# Varying an antibody Fv against a bacterial UPF0033 protein

The starting design is an antibody Fv that sits against a mostly helical face of a bacterial UPF0033 domain-containing protein.

Target sequence: MDIRAHVCPMTWVRVKLALERVDSGALLEVLLRGDEPLRNIPRSAAGEGHELVSSGPGHADGEHRLVLRKKR

Starting design: VH: QVQLVQSGAEVKKPGSSVKVSCKASGGTLSDYLLHWVRQAPGQGLEWMGEIYPKYGATDYNQRFKGRVTITADESTSTAYMELSSLRSEDTAVYYCARGNAETGTLAFEIWGQGTLVTVSS VL: DIVMTQTPLSLSVTPGQPASISCRSSQSLLDVVGYNELHWYLQKPGQSPQLLIYEASNRASGVPDRFSGSGSGTDFTLKISRVEAEDVGVYYCMQSFQTPETFGQGTKLEIK

The two are predicted to dock like this:
Amino acid sequence: MDIRAHVCPMTWVRVKLALERVDSGALLEVLLRGDEPLRNIPRSAAGEGHELVSSGPGHADGEHRLVLRKKR
Amino acid sequence: QVQLVQSGAEVKKPGSSVKVSCKASGGTLSDYLLHWVRQAPGQGLEWMGEIYPKYGATDYNQRFKGRVTITADESTSTAYMELSSLRSEDTAVYYCARGNAETGTLAFEIWGQGTLVTVSS
Amino acid sequence: DIVMTQTPLSLSVTPGQPASISCRSSQSLLDVVGYNELHWYLQKPGQSPQLLIYEASNRASGVPDRFSGSGSGTDFTLKISRVEAEDVGVYYCMQSFQTPETFGQGTKLEIK
């Protein structure tokens, strides 16, 4: 999912709503921009019991790609 | 059943502001995106912005150039939309709308009755 | 912004006949979870809009089965298998794929 156009806390809201629509244990890939969502999204996801599976660079400078696993 | 009940019609002068309320009856606004949509007489629908009340997260249509402010009071289950620097072009019916946890969709399933705002000199 | 284009803009139908409304988006509305973020609303005369179809093909609660939605990506269709007098109003498609959410221009359905 691509949230590069959003700013916190709306970035987390969009990810949270997407996680609610996937099955338990499923993976969600998130493309984001900026340091604030890179710190906030993993922390907020963990606060709701989800897991950060991986983190890496996106397609351009300042972009990042996360993979989250929905809690069981 | 959840209902969205809006405040009554308003007549305003150009340059003033209006604040329209939207109260959830029979439910809550928490954990849902709440949207504001307007419709000028004889025209289509235009999205103005949204709020996620639990976090106070907002997003606005840039067409309003910062003239719109959306807030919510969770203790009263009421959202507000304030439109400033009113112009005659802002004459419209203003709706609030919300998704539903049952579907989990981003569609606007529950709509308020609408609030007519008339801007005239 | 995603542009939503509806055709036709006006439709006059004999009761009992089918009707079809097209909605085209300027970019794909298929999200990474696999949902098409395209929804259909009906605004009956003097009323608030009401949800008919969500995520391209799912009927909202209480919507008669003569209404169906189809399509994926950029091309979507709302069909009414047999138009009834109560179906009069303006039909809007809307995308929720990205902000700002945007609507089609509307299709006014009238009874001939």

Numbering is sequential along each chain, and binder residues are marked VH or VL. VH Leu33, Glu50, Tyr52, Tyr55 and Ala57 cover a hydrophobic patch made of target Pro9, Met10, Trp12, Val13 and Leu17. VH Glu50 and VL Glu101 form salt bridges with target Arg14, while VL Asp31, Glu37 and Glu55 pair with target Arg21.

All structures and outcomes here are computed predictions, untested by experiment.

## Round 1

VH Thr105 has no stable contact with the target. Would you expect VH Thr105Val to loosen the binder's hold?

No, the predicted hold tightens, and this becomes the working design. The valine grazes target Arg21, which gains packing from VL Val33 and loses its salt bridge to VL Glu37. A small nonpolar group may suit this spot better than a hydroxyl.

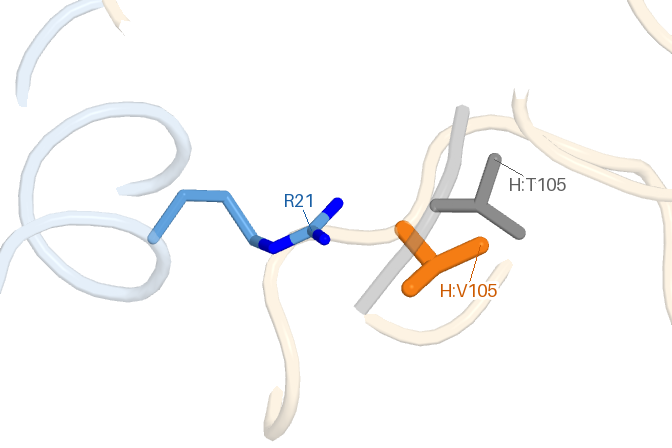
VH Thr105Val beside target Arg21, with the old side chain gray, the new one orange and the target blue. Each close-up shows one of several predicted models, with close polar atoms joined by dashes; the text follows the consensus of the predictions, so the two can differ.

## Round 2

VH Val105 grazes target Arg21, and VL Thr99 skims target His6 and Arg14. What do VH Val105Trp and VL Thr99Asp do to the interaction?

They loosen it greatly in the model and are dropped. No reliable binding pose emerges, so the effects of added bulk and added charge cannot be separated.

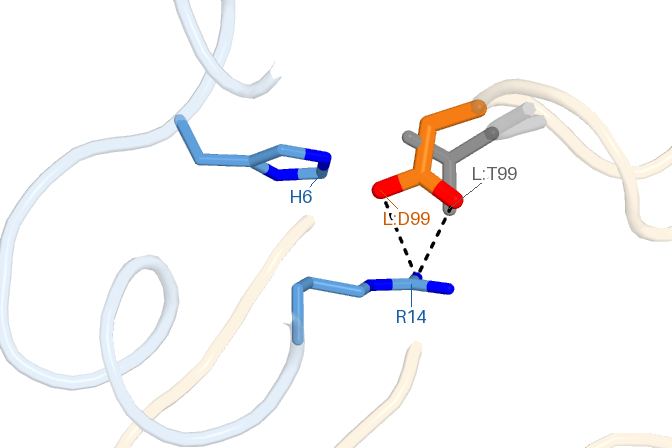
VL Thr99Asp with target His6 and Arg14.

## Round 3

VH Leu106 lightly contacts target Arg14 and Leu17. Does VH Leu106Tyr strengthen or weaken the complex?

It weakens the predicted complex, so leucine stays. The tyrosine rests against target Leu17, but VL Val33 loses its packing with target Arg21. Accommodating the ring may shift neighbouring loops.

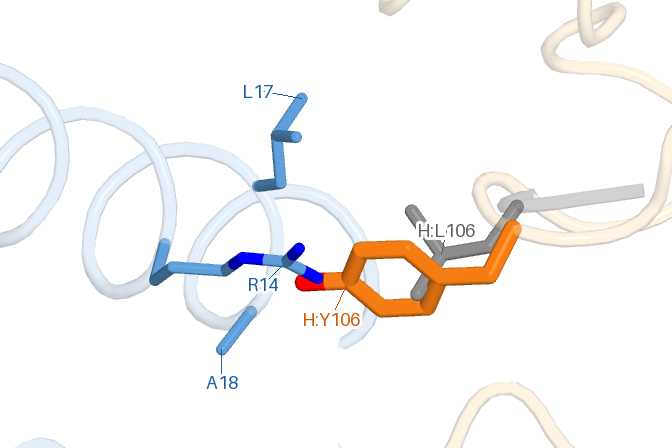
VH Leu106Tyr with target Arg14, Leu17 and Ala18.

## Round 4

VH Glu102 brushes target Glu20, and VL Val32 lies against target Met1. Would you expect VH Glu102Gln and VL Val32Ser to loosen the hold?

No, the modelled hold tightens, and both are kept. The serine hydrogen-bonds to the backbone of target Met1, while the glutamine stays near target Glu20 without a like charge. Either could explain the gain.

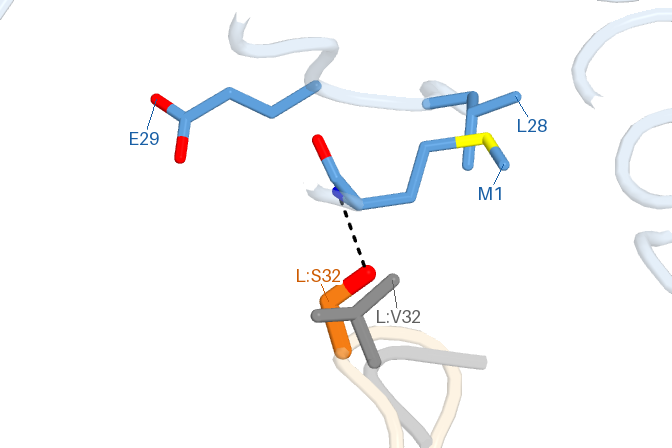
VL Val32Ser with target Met1, Leu28 and Glu29.

## Round 5

VH Ala57 nestles against target Pro9 and Met10. What does VH Ala57Tyr do to the interaction?

The predicted interaction loosens sharply, and alanine stays. The model cannot place this variant with confidence. A site that fits a methyl group probably has no room for an aromatic ring.

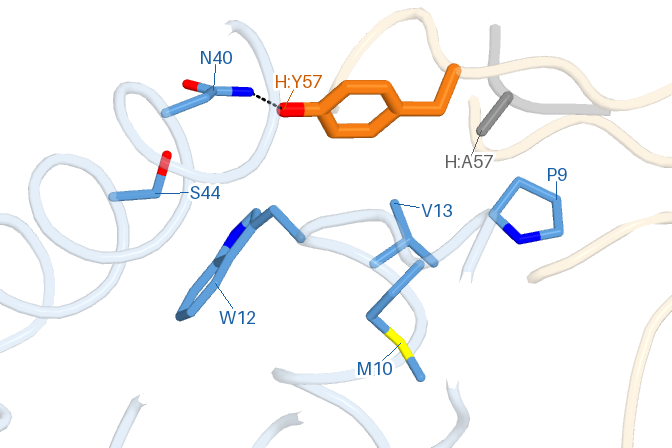
VH Ala57Tyr with target Pro9, Met10, Trp12 and Val13.

## Round 6

VH Tyr52 rests on target Val13. Does VH Tyr52Phe strengthen or weaken the complex?

It is predicted to do neither, and the working design keeps tyrosine. Phenylalanine still covers target Val13 and also reaches Lys16, suggesting that the hydroxyl contributes little.

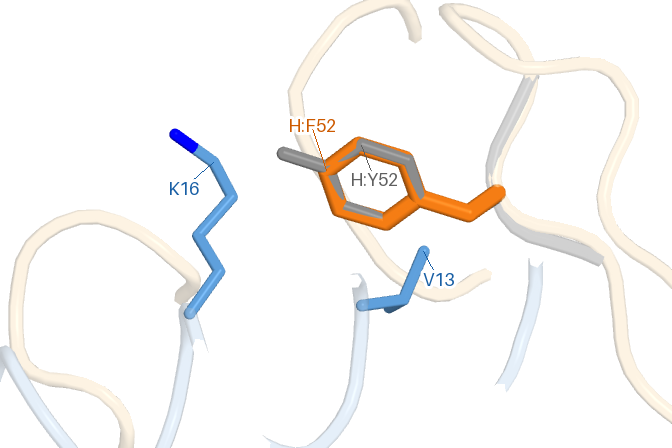
VH Tyr52Phe with target Val13 and Lys16.

## Round 7

VL Ser32 hydrogen-bonds to the backbone of target Met1, while VL Tyr35 lies along target Arg21 and bonds to its backbone. Would you expect VL Ser32Val and Tyr35Trp to loosen the hold?

Yes, the computed hold is far looser, and neither is kept. Valine packs against target Met1, but tryptophan only skims Arg21. Losing both backbone hydrogen bonds is a plausible cause.

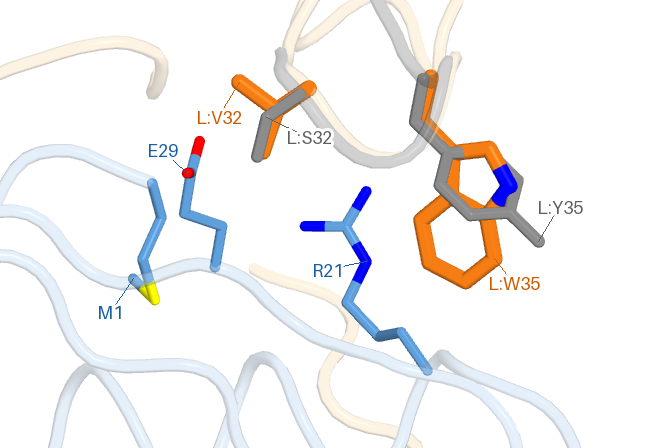
VL Ser32Val and Tyr35Trp with target Met1, Arg21 and Glu29.

## Round 8

VH Tyr52 still sits on target Val13. What does VH Tyr52Trp do to the interaction?

It greatly loosens the predicted interaction and is discarded. Tryptophan spans target Val13, Lys16 and Leu17, while VH Tyr55 leaves target Pro9 for Lys16 and Glu48. The larger ring touches more, but may push its neighbour out of a better position.

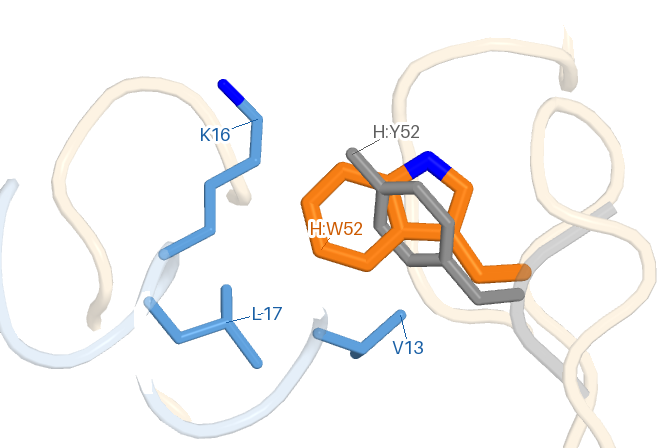
VH Tyr52Trp with target Val13, Lys16 and Leu17.

## Round 9

VH Ala57 fits against target Pro9 and Met10, and VH Thr58 just reaches that methionine. Do VH Ala57Leu and Thr58Tyr strengthen or weaken the complex?

They severely weaken the modelled complex and are dropped. There is no dependable pose to inspect, but crowding at VH position 57 would agree with round 5.

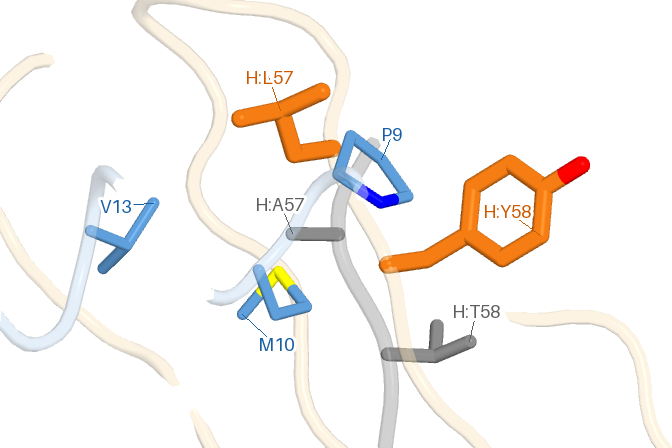
VH Ala57Leu and Thr58Tyr with target Pro9, Met10 and Val13.

## Round 10

VH Tyr55 covers target Pro9, Trp12 and Val13, hydrogen-bonding to the tryptophan. VH Thr103 skims target Glu20 and Arg21, and VL Glu37 has no lasting contact. Would you expect VH Tyr55Glu, VH Thr103His and VL Glu37Gln to loosen the hold?

No, the predicted hold is about unchanged, and the working design stands. VH Glu55 still meets target Trp12 and Val13, VH His103 leans on target Glu20, and VL Gln37 remains unengaged. Gains and losses may cancel.

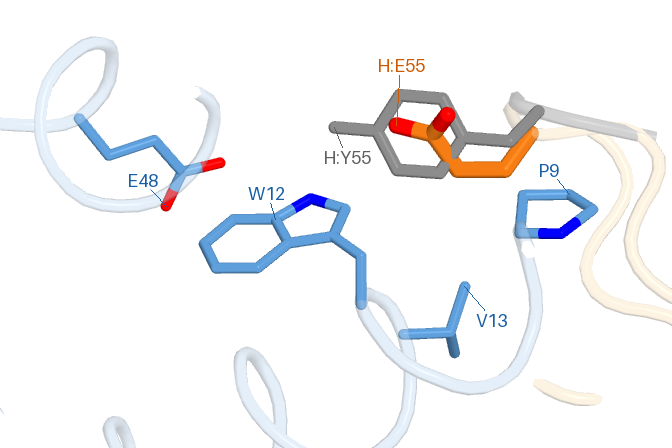
VH Tyr55Glu with target Pro9, Trp12, Val13 and Glu48.

## Round 11

VH Gly104 lightly contacts target Leu17, Glu20 and Arg21, while VL Glu37 lacks a steady target partner. What do VH Gly104Tyr and VL Glu37Ser do to the interaction?

They loosen it sharply in the prediction, and neither is kept. The tyrosine packs against target Glu20, and the serine makes no stable contact. The VH loop may need glycine's small size or flexibility, though this round does not isolate that.

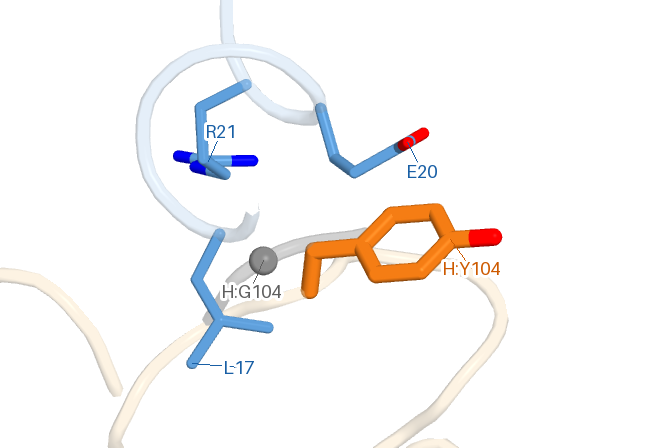
VH Gly104Tyr with target Leu17, Glu20 and Arg21.

## Round 12

VH Thr103 skims target Glu20 and Arg21, and VL Val33 rests on target Val22. Do VH Thr103Lys and VL Val33Ile strengthen or weaken the complex?

They strengthen the predicted complex and join the working design. Isoleucine settles among target Ala18, Arg21, Val22 and Leu28, while lysine brushes target Leu17 and Glu20. Fuller hydrophobic packing and a positive charge near an acid could both help.

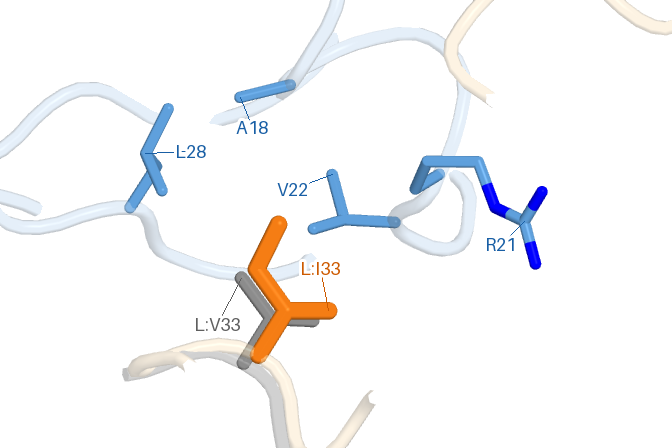
VL Val33Ile with target Ala18, Arg21, Val22 and Leu28.

## Round 13

VH Asp59 hydrogen-bonds to target His6, VH Ala101 has no stable contact, and VH Gln102 grazes target Arg21. Would you expect VH Asp59Glu, Ala101Glu and Gln102Glu to loosen the hold?

No, the computed hold tightens, and all three are carried forward. The contacts are essentially unchanged and do not explain the gain. The longer VH Glu59 might reach target His6 more comfortably.

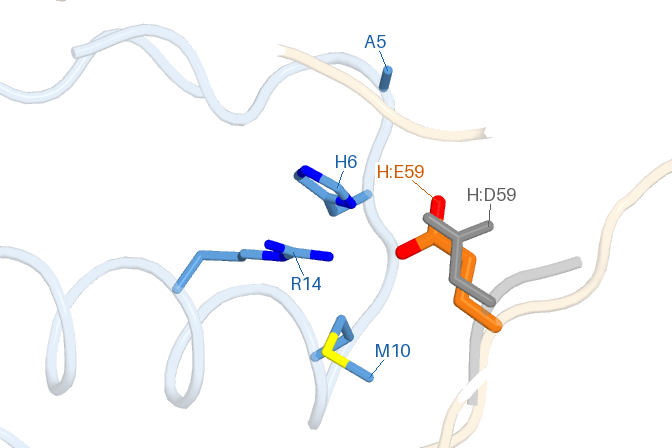
VH Asp59Glu with target Ala5, His6, Met10 and Arg14.

## Round 14

VH Leu33 lies on target Met10 and Leu17, VH Ala57 meets target Pro9 and Met10, and VL Glu55 pairs with target Arg21. What do VH Leu33Trp, VH Ala57Phe and VL Glu55Ile do to the interaction?

They greatly loosen the modelled interaction and are dropped. The pose is uncertain, but crowding the hydrophobic patch and removing a salt bridge are both plausible costs.

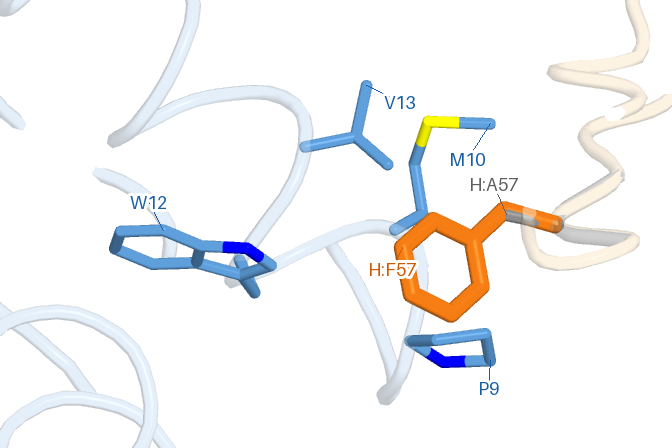
VH Ala57Phe, overlaid on the working design's pose, with target Pro9, Met10, Trp12 and Val13.

## Round 15

VH Glu50 forms a salt bridge with target Arg14 and packs against target Met10. VH Thr58 grazes that methionine, and VH Ala57 sits against it and target Pro9. Do VH Glu50Ile, Ala57Val and Thr58Met strengthen or weaken the complex?

The predicted complex is far weaker, and none is kept. With no reliable pose, the lost charge pair and extra bulk are only suspects.

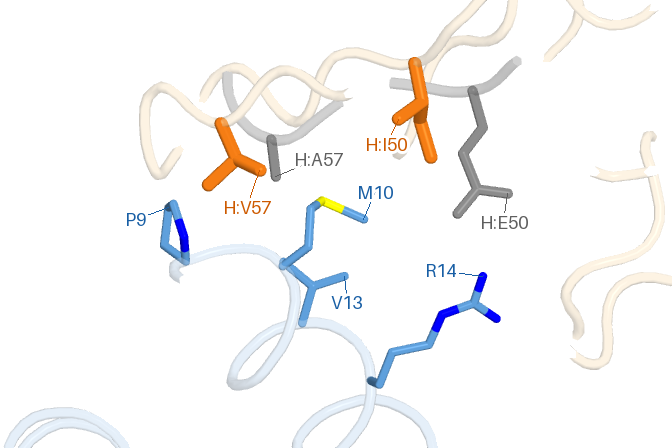
VH Ala57Val and Glu50Ile with target Pro9, Met10, Val13 and Arg14.

## Round 16

VH Ala57 abuts target Pro9 and Met10, and VH Gly104 skims target Leu17, Glu20 and Arg21. Would you expect VH Ala57Phe and Gly104Gln to loosen the hold?

Yes, the predicted hold loosens greatly, and the working design stands. The model finds no convincing placement, probably because one or both sites lack room for a larger residue.

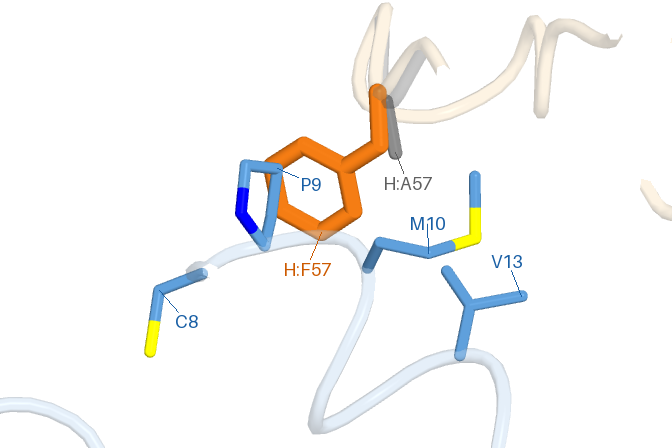
VH Ala57Phe, overlaid on the working design's pose, with target Cys8, Pro9, Met10 and Val13.

## Round 17

VH Glu102 and Val105 graze target Arg21, and VH Lys103 brushes target Glu20. What do VH Glu102Arg, Lys103Thr and Val105Trp do to the interaction?

They sharply loosen the computed interaction and are discarded. Tryptophan packs against target Leu17 and Arg21 and hydrogen-bonds to the leucine's backbone, but VL Ile33 loses target Arg21 and VH Thr103 has no steady contact. Displaced packing, or repulsion between VH Arg102 and target Arg21, may outweigh the new contacts.

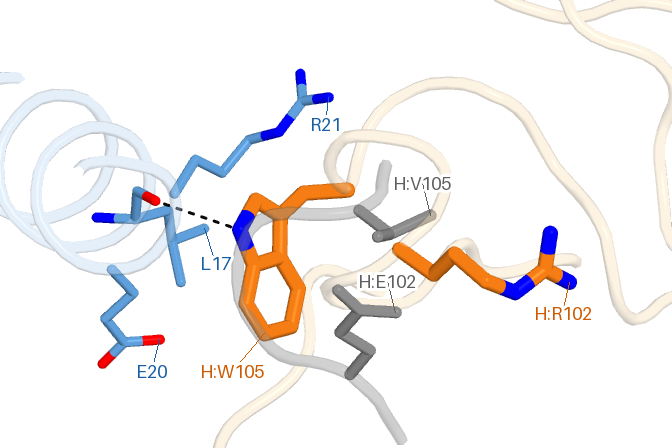
VH Val105Trp and Glu102Arg with target Leu17, Glu20 and Arg21.

## Round 18

VH Glu59 hydrogen-bonds to target His6, and VH Val105 just reaches target Arg21. Do VH Glu59Asp and Val105Glu strengthen or weaken the complex?

They greatly weaken the predicted complex, and neither is kept. The shorter aspartate loses the hydrogen bond, while VH Glu105 rests on target Leu17 with its charge close to target Glu20. The lost bond and the repulsion may both contribute.

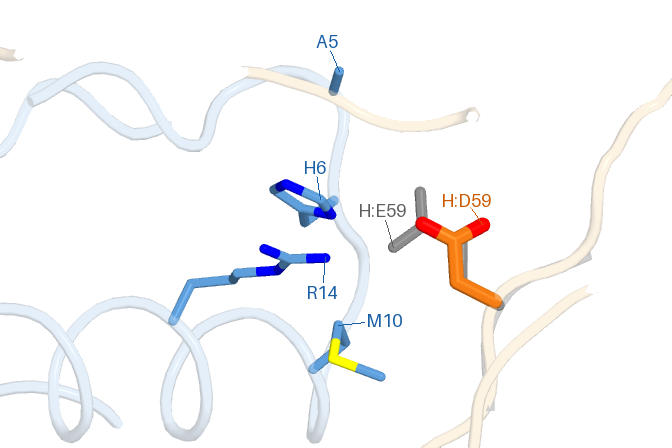
VH Glu59Asp with target Ala5, His6, Met10 and Arg14.

## Which design ranks highest?

The working design from round 13 is best, with far stronger predicted binding than the start. It carries VH Asp59Glu, Ala101Glu, Thr103Lys and Thr105Val, plus VL Val32Ser and Val33Ile. VH position 102 is back to glutamate.

Final design: VH: QVQLVQSGAEVKKPGSSVKVSCKASGGTLSDYLLHWVRQAPGQGLEWMGEIYPKYGATEYNQRFKGRVTITADESTSTAYMELSSLRSEDTAVYYCARGNEEKGVLAFEIWGQGTLVTVSS VL: DIVMTQTPLSLSVTPGQPASISCRSSQSLLDSIGYNELHWYLQKPGQSPQLLIYEASNRASGVPDRFSGSGSGTDFTLKISRVEAEDVGVYYCMQSFQTPETFGQGTKLEIK

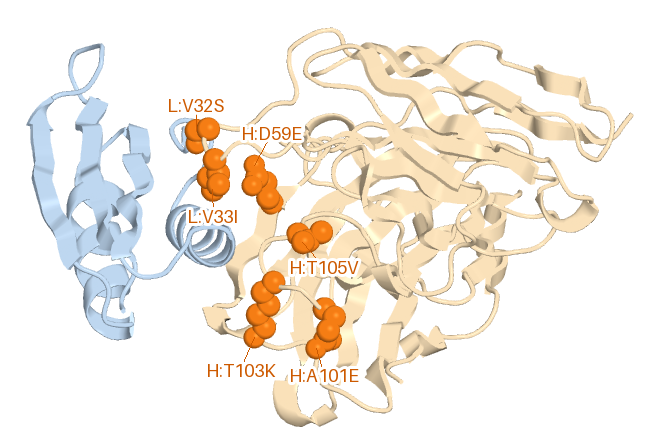
The final complex, with the target pale blue, the binder pale orange and side chains that differ from the start as orange spheres.

## What does this target want from a binder?

The predictions favor a close fit over the target's hydrophobic patch, using VH Leu33, a tiny VH Ala57, and tyrosine or phenylalanine at VH position 52. VH Tyr55 also covers the patch, though glutamate is tolerated there in one combination.

Around it, they favor acidic partners: VH Glu50 for target Arg14, VL Glu55 for target Arg21 and VH Glu59 for target His6. VL Ser32 supplies a hydrogen bond to the target backbone, while VL Ile33 and Tyr35 pack around target Arg21. Support for these choices comes from contacts and combined mutations, so their individual worth is less certain.

The predictions also favor keeping VH Gly104, Val105 and Leu106. They disfavor enlarging those residues or VH Ala57, placing tryptophan at VH position 52, or putting an acid at VH position 105 beside target Glu20. In these models, a bigger side chain can touch more of the target and still make a poorer design.